Scientist: A tyrosine sits in a loop of our target, an integrase from a Betaproteobacteria bacterium, with an antibody Fv modelled against it.

The target: MSRRRPKPVWERAYKGHVLWLGRQKLGKVSLAGEARYTWEAAGKAGATDDLDKAKKAVELAVLVADKQRDLFD

The starting Fv: VH: EVQLVESGAEVVKPGASVKMSCKASGYDFDRITMHWIKQTPGQGLEWIGAIDPDDGDTSYTQKFKVKATLTSDKSSSTAYMQLSSLTSEDSAVYFCARERHTDEEVRTYWGQGTSVTVSS VL: DIVMTQSPASLTVSLGQRATISCRASKSLSSDFYNEIHWYQQRPGQPPKLLIYLISKLASGVPARFNGSGSGTDFTLNIHPVEEEDAATYYCQHLGYPPFTFGSGTKLEIK

Here is the predicted structure of the unmutated complex.
């Protein structure tokens, strides 16, 4: 069994939050205004008024992209 | 381990400019916002501004918008702050700081402070 | 810019009693971003040390006698029981959206 893999971690950044896997940026959430968030990950993007929803959208986009890669490898 | 090492004390004349540095180690410099804070006996801690070292975007407290200019150099993992048109009110200790803020932990890391004295 | 008004400016408390420090934001915003308040302790000659983050969460290694609370525009740091090592200056800071302004500070002295 290989070494323990790092798991994705959210970290606060300038005007937003970034989802990291080790040193790789998987996606981000940016504050675009009062109670307005934009997010982007895995070639997808969106907007919402809820930080938790934005984070979950990033996580879902990353998960979907990873599962599609696994299926075709 | 994370370290922020600031440049040494400065004694400067009124009207001059000064540029101080904050060299970071122990983390990916491009990943984390660098903050700058002024401290005086009369005003305590004042947030000056921050720079996103990834794209160079900056924000400032209104009081410092003309006074301070924040830059960074990715290749040397160093953040800079320049103060212009110095007066005695700019005599202070200046800190650089960063925050590691994840869902699992929050820690702050501060430089040792750069003392600036504006003297005739 | 949001102004963080901190009171009192100085406070003298007997050993073992309660110290209460207030911080008021000039504007209340109904988003998670704008309700992010940190509290710092600073001893002379040292950089500030994080005590409380996100209004009420203790930073690592901070004893449970420190307690943060509040909502809207009004936030409070309580220290109970006060110990000699708590003699320091305390600052609140708003961290929702830049600028991330500090309160003016409260100097705590122990008698």
């Amino acid at each position: 069994m290989s070494r323990r893999r790092p798991k994705p971690v959210w970290e606060r950044a300038y005007k937003g939050h970034v989802l990291w896997l080790g040193r790789q940026k998987l996606g981000k959430v940016s504050l675009a205004g009062e109670a307005r968030y934009t997010w982007e990950a895995a070639g997808k993007a969106g907007a919402t008024d809820d930080l938790d929803k934005a984070k979950k959208a990033v996580e879902l986009a990353v998960l979907v992209a990873d599962k599609q890669r696994d299926l075709f490898d | 381990e994370v370290q922020l090492v600031e440049s040494g004390a400065e004694v400067v004349k009124p009207g001059a400019s000064v540029k101080m540095s904050c060299k970071a180690s122990g983390y990916d410099f491009d990943r984390i916002t660098m903050h700058w804070i002024k401290q005086t006996p009369g005003q305590g801690l004042e947030w000056i501004g921050a720079i996103d070292p990834d794209d160079g975007d900056t924000s400032y407290t209104q009081k410092f918008k003309v006074k301070a200019t924040l830059t960074s150099d990715k290749s040397s993992s160093t953040a800079y702050m320049q103060l212009s048109s110095l007066t005695s009110e700019d005599s202070a200790v200046y800190f650089c700081a960063r925050e590691r803020h994840t869902d699992e932990e929050v820690r702050t890391y501060w430089g040792q402070g750069t003392s600036v004295t504006v003297s005739s | 810019d949001i102004v963080m008004t901190q009171s009192p400016a100085s406070l003298t408390v007997s050993l073992g009693q309660r110290a209460t420090i207030s911080c008021r934001a000039s504007k209340s915003l109904s988003s998670d971003f704008y309700n992010e308040i940190h509290w710092y302790q600073q001893r002379p000659g040292q950089p500030p040390k994080l005590l409380i983050y996100l209004i009420s969460k203790l930073a690592s290694g901070v004893p449970a006698r420190f307690n943060g609370s509040g909502s809207g525009t009004d936030f409070t740091l309580n220290i109970h029981p006060v110990e000699e090592e708590d003699a320091a200056t305390y600052y609140c800071q708003h961290l929702g959206y830049p600028p991330f302004t500090f309160g003016s500070g409260t100097k705590l002295e122990i008698k």

H: and L: mark the antibody's heavy and light chains, each numbered sequentially, and unprefixed residues are the target's.

Colleague: Every structure is predicted, and every binding change is a model's assessment of that structure, not a measurement.

Scientist: Take H:R31F/L:E36K/L:Y97D. H:R31 salt-bridges E11, lies against W20 and hydrogen-bonds to G22's backbone. L:E36 pairs with R12, and L:Y97 touches K15 and L31. What happens?

Colleague: Predicted affinity hardly changes, so the parent stays. The new residues keep only a faint touch on W20, but the pose shifts. H:D30 now pairs with R23 and L:D32 makes a backbone hydrogen bond to R12, which may compensate.

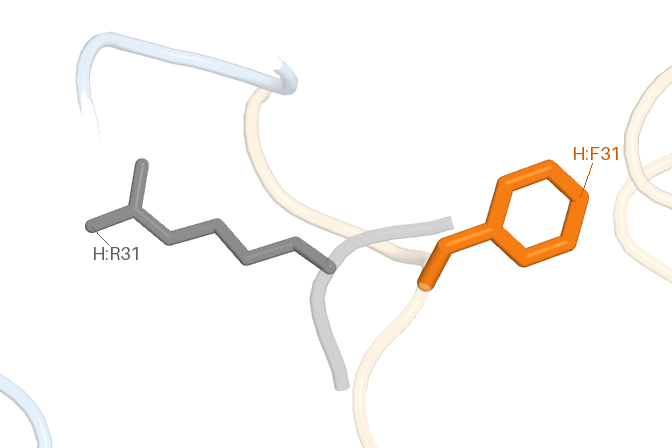
H:R31F with the old binder overlaid on the new pose, old side chain gray and new orange, with no target residue (blue elsewhere) near enough to draw. Each close-up shows one of several predicted models, with close polar atoms joined by dashes; the text counts only contacts that most of the models share.

Scientist: What about H:I32P, where the CDR-H1 isoleucine rests against E11?

Colleague: It is predicted to be harmless, without displacing the parent. Proline leaves E11, but H:R31 packs there instead, perhaps covering the loss.

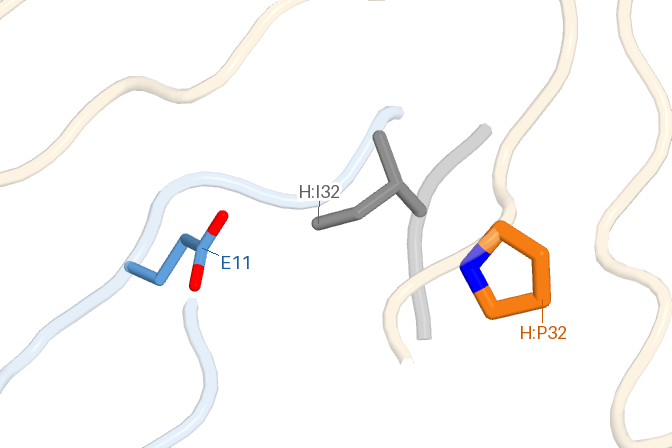
H:I32P beside E11.

Scientist: And H:T33D/H:H101Q/L:F100W? H:T33 touches Y14 and bonds to its backbone, H:H101 holds R12 backbone to backbone, and L:F100 in CDR-L3 has no lasting contact.

Colleague: Predicted affinity rises, and this candidate becomes the parent. Both hydrogen bonds survive, H:D33 adds A13, and L:W100 spreads across R12, A13 and Y14. H:D52 and H:D55 also pair with K15. The larger ring plausibly fills a gap, though no mutation is isolated.

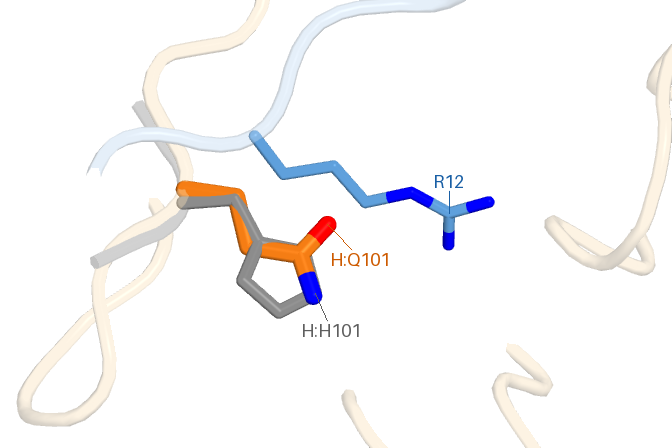
H:H101Q beside R12.

Scientist: How does H:R31K fare, replacing the arginine that meets E11, W20 and G22?

Colleague: Predicted affinity falls sharply. Lysine keeps W20 and G22 but loses the E11 salt bridge. In this pose, arginine's longer, branched end seems necessary to reach both polar partners.

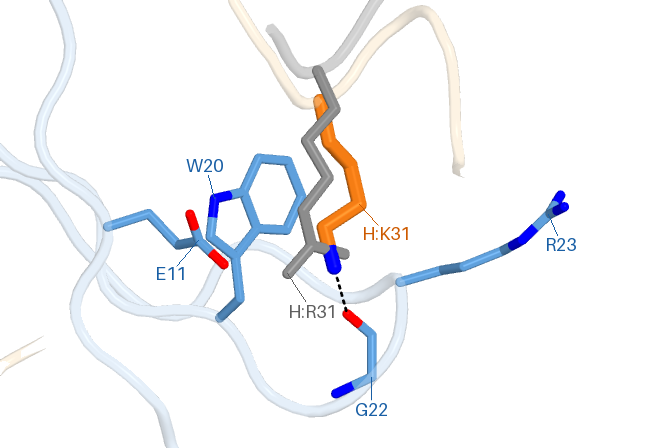
H:R31K with E11, W20, G22 and R23.

Scientist: What of H:T102V/L:G96E? H:T102 in CDR-H3 touches V9, and L:G96's backbone bonds to R12.

Colleague: That candidate is far less likely to bind, by the model. Valine moves onto E11, while glutamate loses the R12 bond and only grazes L31. A side chain there may distort CDR-L3, but either mutation could be responsible.

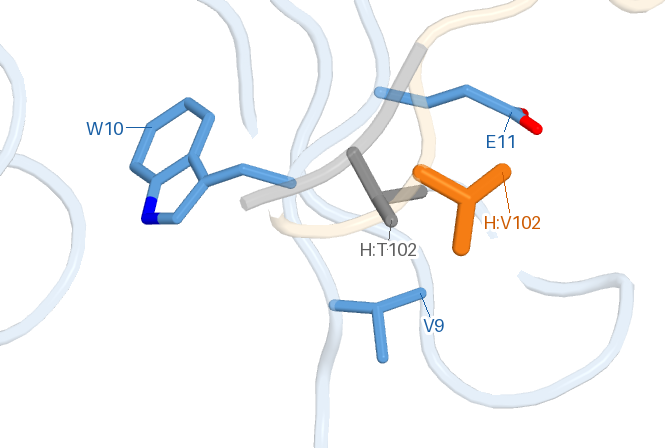
H:T102V with V9, W10 and E11.

Scientist: And H:D33Y/L:W100Y? Both old residues contact A13 and Y14, with the aspartate bonding to Y14's backbone and the tryptophan also covering R12.

Colleague: The pair is expected to hurt. H:Y33 still packs but loses the bond, and L:Y100 trades its packing for a hydrogen bond to R12. The H:D52 and H:D55 bridges to K15 also go, suggesting a poorer fit around that loop.

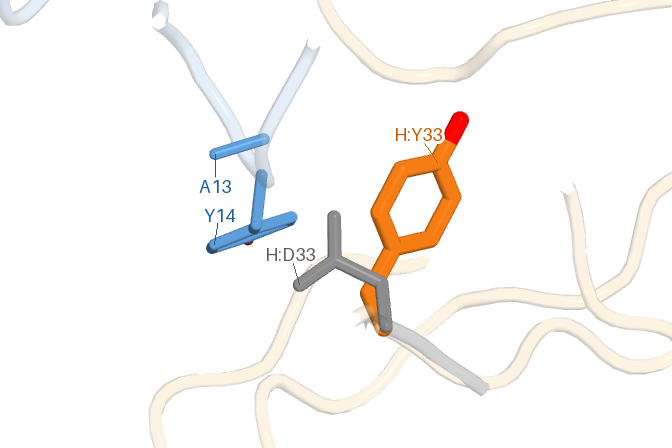
H:D33Y with A13 and Y14.

Scientist: H:I51 in CDR-H2 just brushes Y14. What does H:I51L do?

Colleague: Predicted affinity is about level, and the parent stands. Leucine makes no lasting contact, so that touch probably matters little.

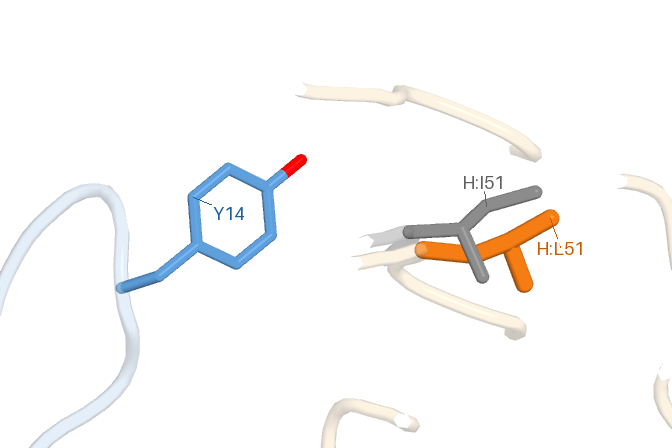
H:I51L near Y14.

Scientist: How about L:L95T, where the leucine's backbone bonds to R12?

Colleague: It is predicted to be helpful, giving a new parent. Threonine keeps the same bond. Elsewhere, H:H35 and H:W47 close against Y14 and H:S59 bonds to K15, while H:D33's packing on Y14 and the H:D52 and H:D55 bridges disappear. The benefit looks indirect, perhaps from the chains resettling around Y14.

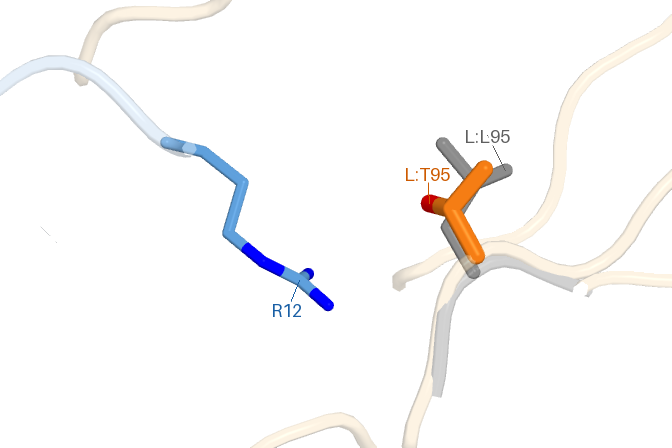
L:L95T beside R12.

Scientist: And H:E99H/L:F33Y? The glutamate has no stable contact, and the CDR-L1 phenylalanine lies against R12 and L31.

Colleague: Predicted affinity is higher, and both are carried forward. H:H99 only skims R12, whereas L:Y33 adds packing on H17 and L51 and a hydrogen bond to H17. The hydroxyl is a plausible cause, though removing the heavy-chain charge may contribute.

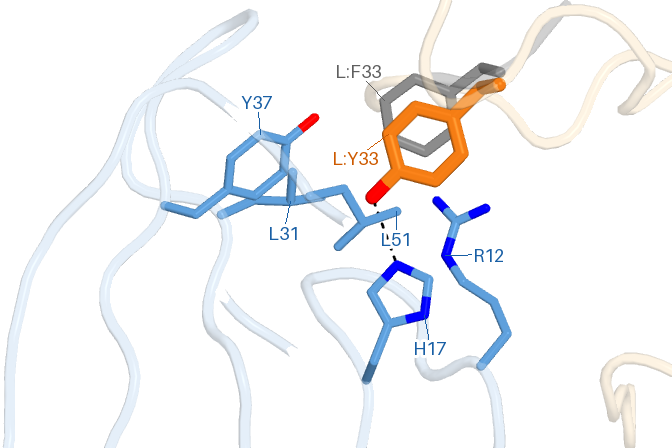
L:F33Y with R12, H17, L31, Y37 and L51.

Scientist: What about H:I32K/L:P98G? H:I32 now lacks a steady partner, and L:P98 touches Y14 and L31.

Colleague: They are predicted to be neutral, so the parent remains. Lysine pairs with E11, and glycine exchanges proline's packing for a backbone bond to Y14. Gains and losses may cancel, or both may be small.

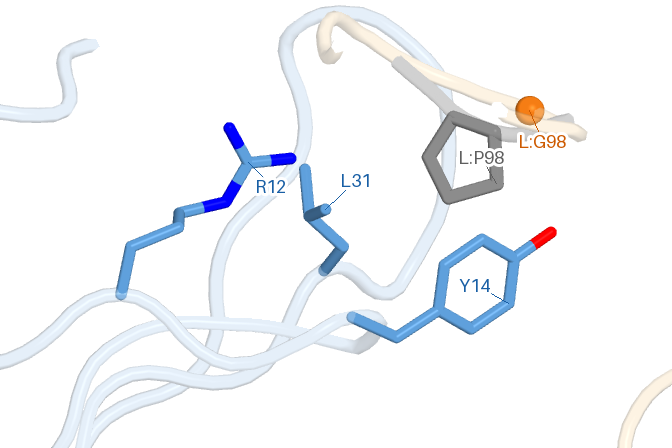
L:P98G with R12, Y14 and L31.

Scientist: Consider L:Y33F/L:G96R/L:W100F. The tyrosine contacts R12, H17, L31 and L51, the glycine bonds to R12, and the tryptophan covers R12 and Y14.

Colleague: Predicted affinity is much lower. L:R96 preserves the backbone bond, but both phenylalanines leave R12, and L:F33 loses H17 and L51. Uncovering R12 while placing another positive charge nearby is probably costly.

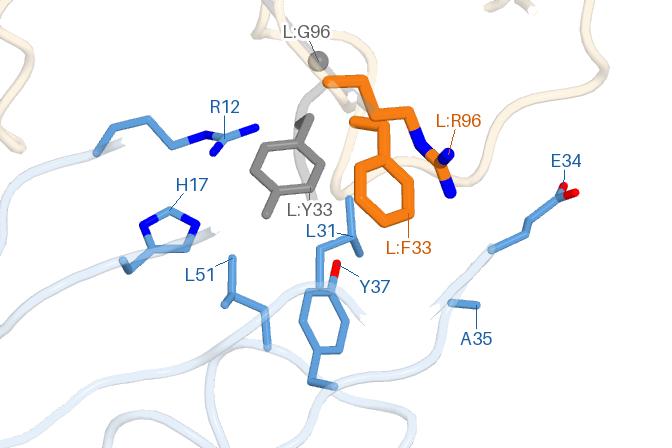
L:Y33F/L:G96R amid R12, H17, L31, E34, Y37 and L51.

Scientist: What does H:I32K do alone, replacing that unengaged isoleucine?

Colleague: Predicted affinity barely moves, and the parent is kept. The E11 salt bridge forms again, perhaps adding little because H:R31 and H:R100 already pair with that glutamate.

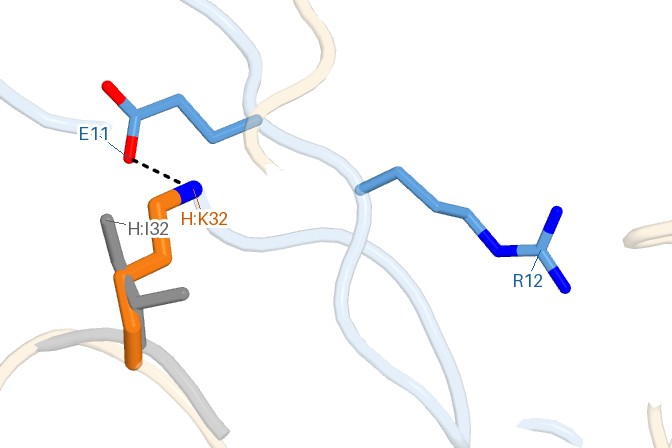
H:I32K with E11 and R12.

Scientist: And H:R31S/H:T102S/L:P98T? The arginine holds E11, W20 and G22, the threonine V9, and the proline Y14 and L31.

Colleague: The combination is predicted to be harmful. H:S31 keeps only W20, H:S102 merely grazes V9 and W10, and L:T98 loses L31. New hydrogen bonds from L:Y97 to A35 and Y37 apparently cannot repay that.

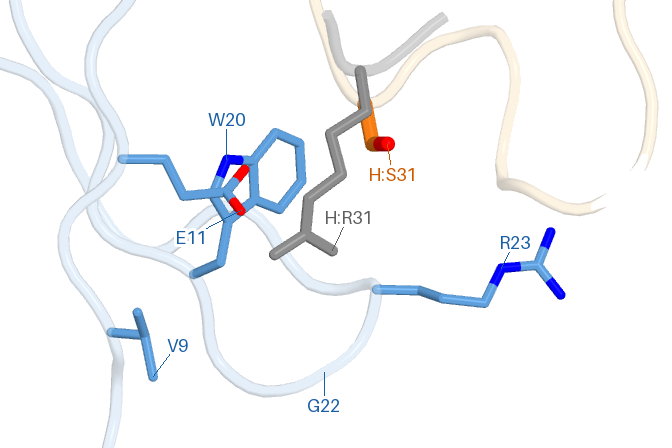
H:R31S with E11, W20, G22 and R23.

Scientist: How about L:D32E/L:Y33T/L:Y97R? L:D32 bonds to Y37 and touches L51, near the like-charged D50. L:Y33 meets R12, H17, L31 and L51, and L:Y97 lies along L31, G33 and E34.

Colleague: Predicted affinity falls. Glutamate loses Y37 and stays near D50, while threonine has no lasting contact. Arginine keeps L31 and bonds to G33's backbone, but L:K27's bridge to E34 goes. Losing the L:Y33 ring is a likely contributor.

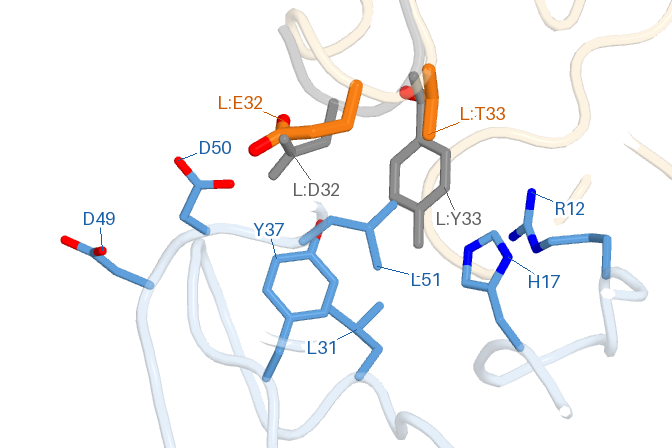
L:D32E/L:Y33T amid R12, H17, L31, Y37, D50 and L51.

Scientist: And H:R107K, at a CDR-H3 position with no regular target contact?

Colleague: It is predicted to be harmless but is not carried forward. Lysine also stays clear of the target and preserves the charge, which probably explains it.

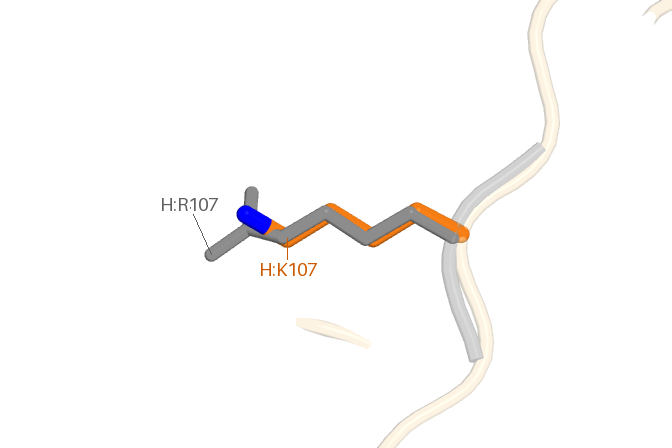
H:R107K, with no target residue near enough to draw.

Scientist: What of H:D54N/L:K27V/L:W100Y? H:D54 pairs with K25, L:K27 pairs with E34, and L:W100 rests on R12 and Y14.

Colleague: By the model, this candidate is less likely to bind. Both salt bridges vanish, as does H:D103's to K55. L:Y100 bonds to R12 and Y14's backbone and still touches Y14, but that seemingly cannot offset the lost charge pairs and packing.

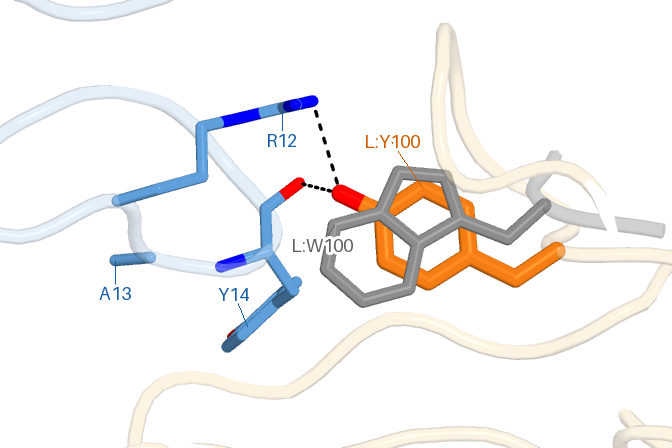
L:W100Y with R12, A13 and Y14.

Scientist: And H:I32M, where isoleucine has no steady contact?

Colleague: Predicted affinity is essentially unchanged, and the parent stays. Methionine finds no partner either, so this position seems permissive.

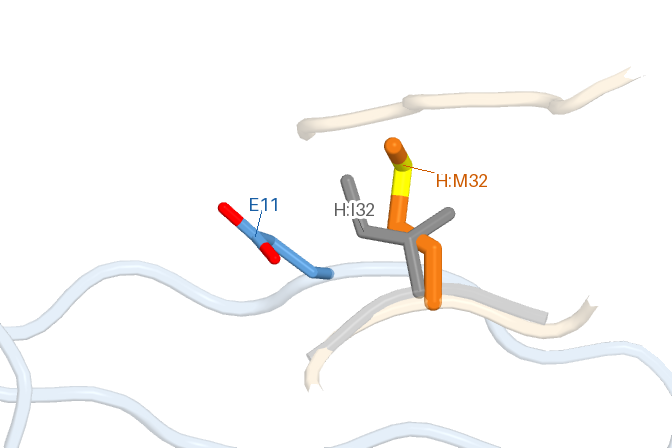
H:I32M near E11.

Scientist: Which design comes out best overall?

Colleague: The one carrying H:T33D/H:E99H/H:H101Q/L:F33Y/L:L95T/L:F100W, whose predicted affinity is far higher than the start's, with a confidently modelled interface.

Its sequence: VH: EVQLVESGAEVVKPGASVKMSCKASGYDFDRIDMHWIKQTPGQGLEWIGAIDPDDGDTSYTQKFKVKATLTSDKSSSTAYMQLSSLTSEDSAVYFCARHRQTDEEVRTYWGQGTSVTVSS VL: DIVMTQSPASLTVSLGQRATISCRASKSLSSDYYNEIHWYQQRPGQPPKLLIYLISKLASGVPARFNGSGSGTDFTLNIHPVEEEDAATYYCQHTGYPPWTFGSGTKLEIK

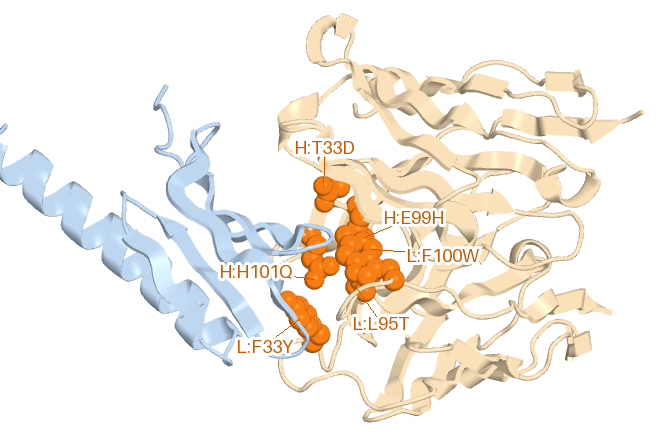
The final complex, target pale blue and binder pale orange, with side chains that differ from the start as orange spheres.

Scientist: So what does this target want from a binder?

Colleague: The predictions favor enclosing R12 and Y14 with aromatic rings and backbone hydrogen bonds. That means tryptophan at L:100, tyrosine at L:33 reaching H17, and threonine at L:95 beside glycine at L:96. H:D33 and H:Q101 hold the target's backbone. Around that core they favor complementary charges: arginine at H:31 and H:100 for E11, aspartate at H:54, H:57 and H:103 for K25, K15 and K55, and lysine at L:27 for E34.

H:32, H:51 and H:107 tolerate the mutations tried without gaining from them. Only the preferences for H:R31 and L:T95 rest on single mutations, so the others are less certain. In this pose, the predictions argue against shortening H:R31, even to lysine, shrinking the rings at L:33 and L:100, putting a large charged residue at L:96, or removing the outer salt bridges.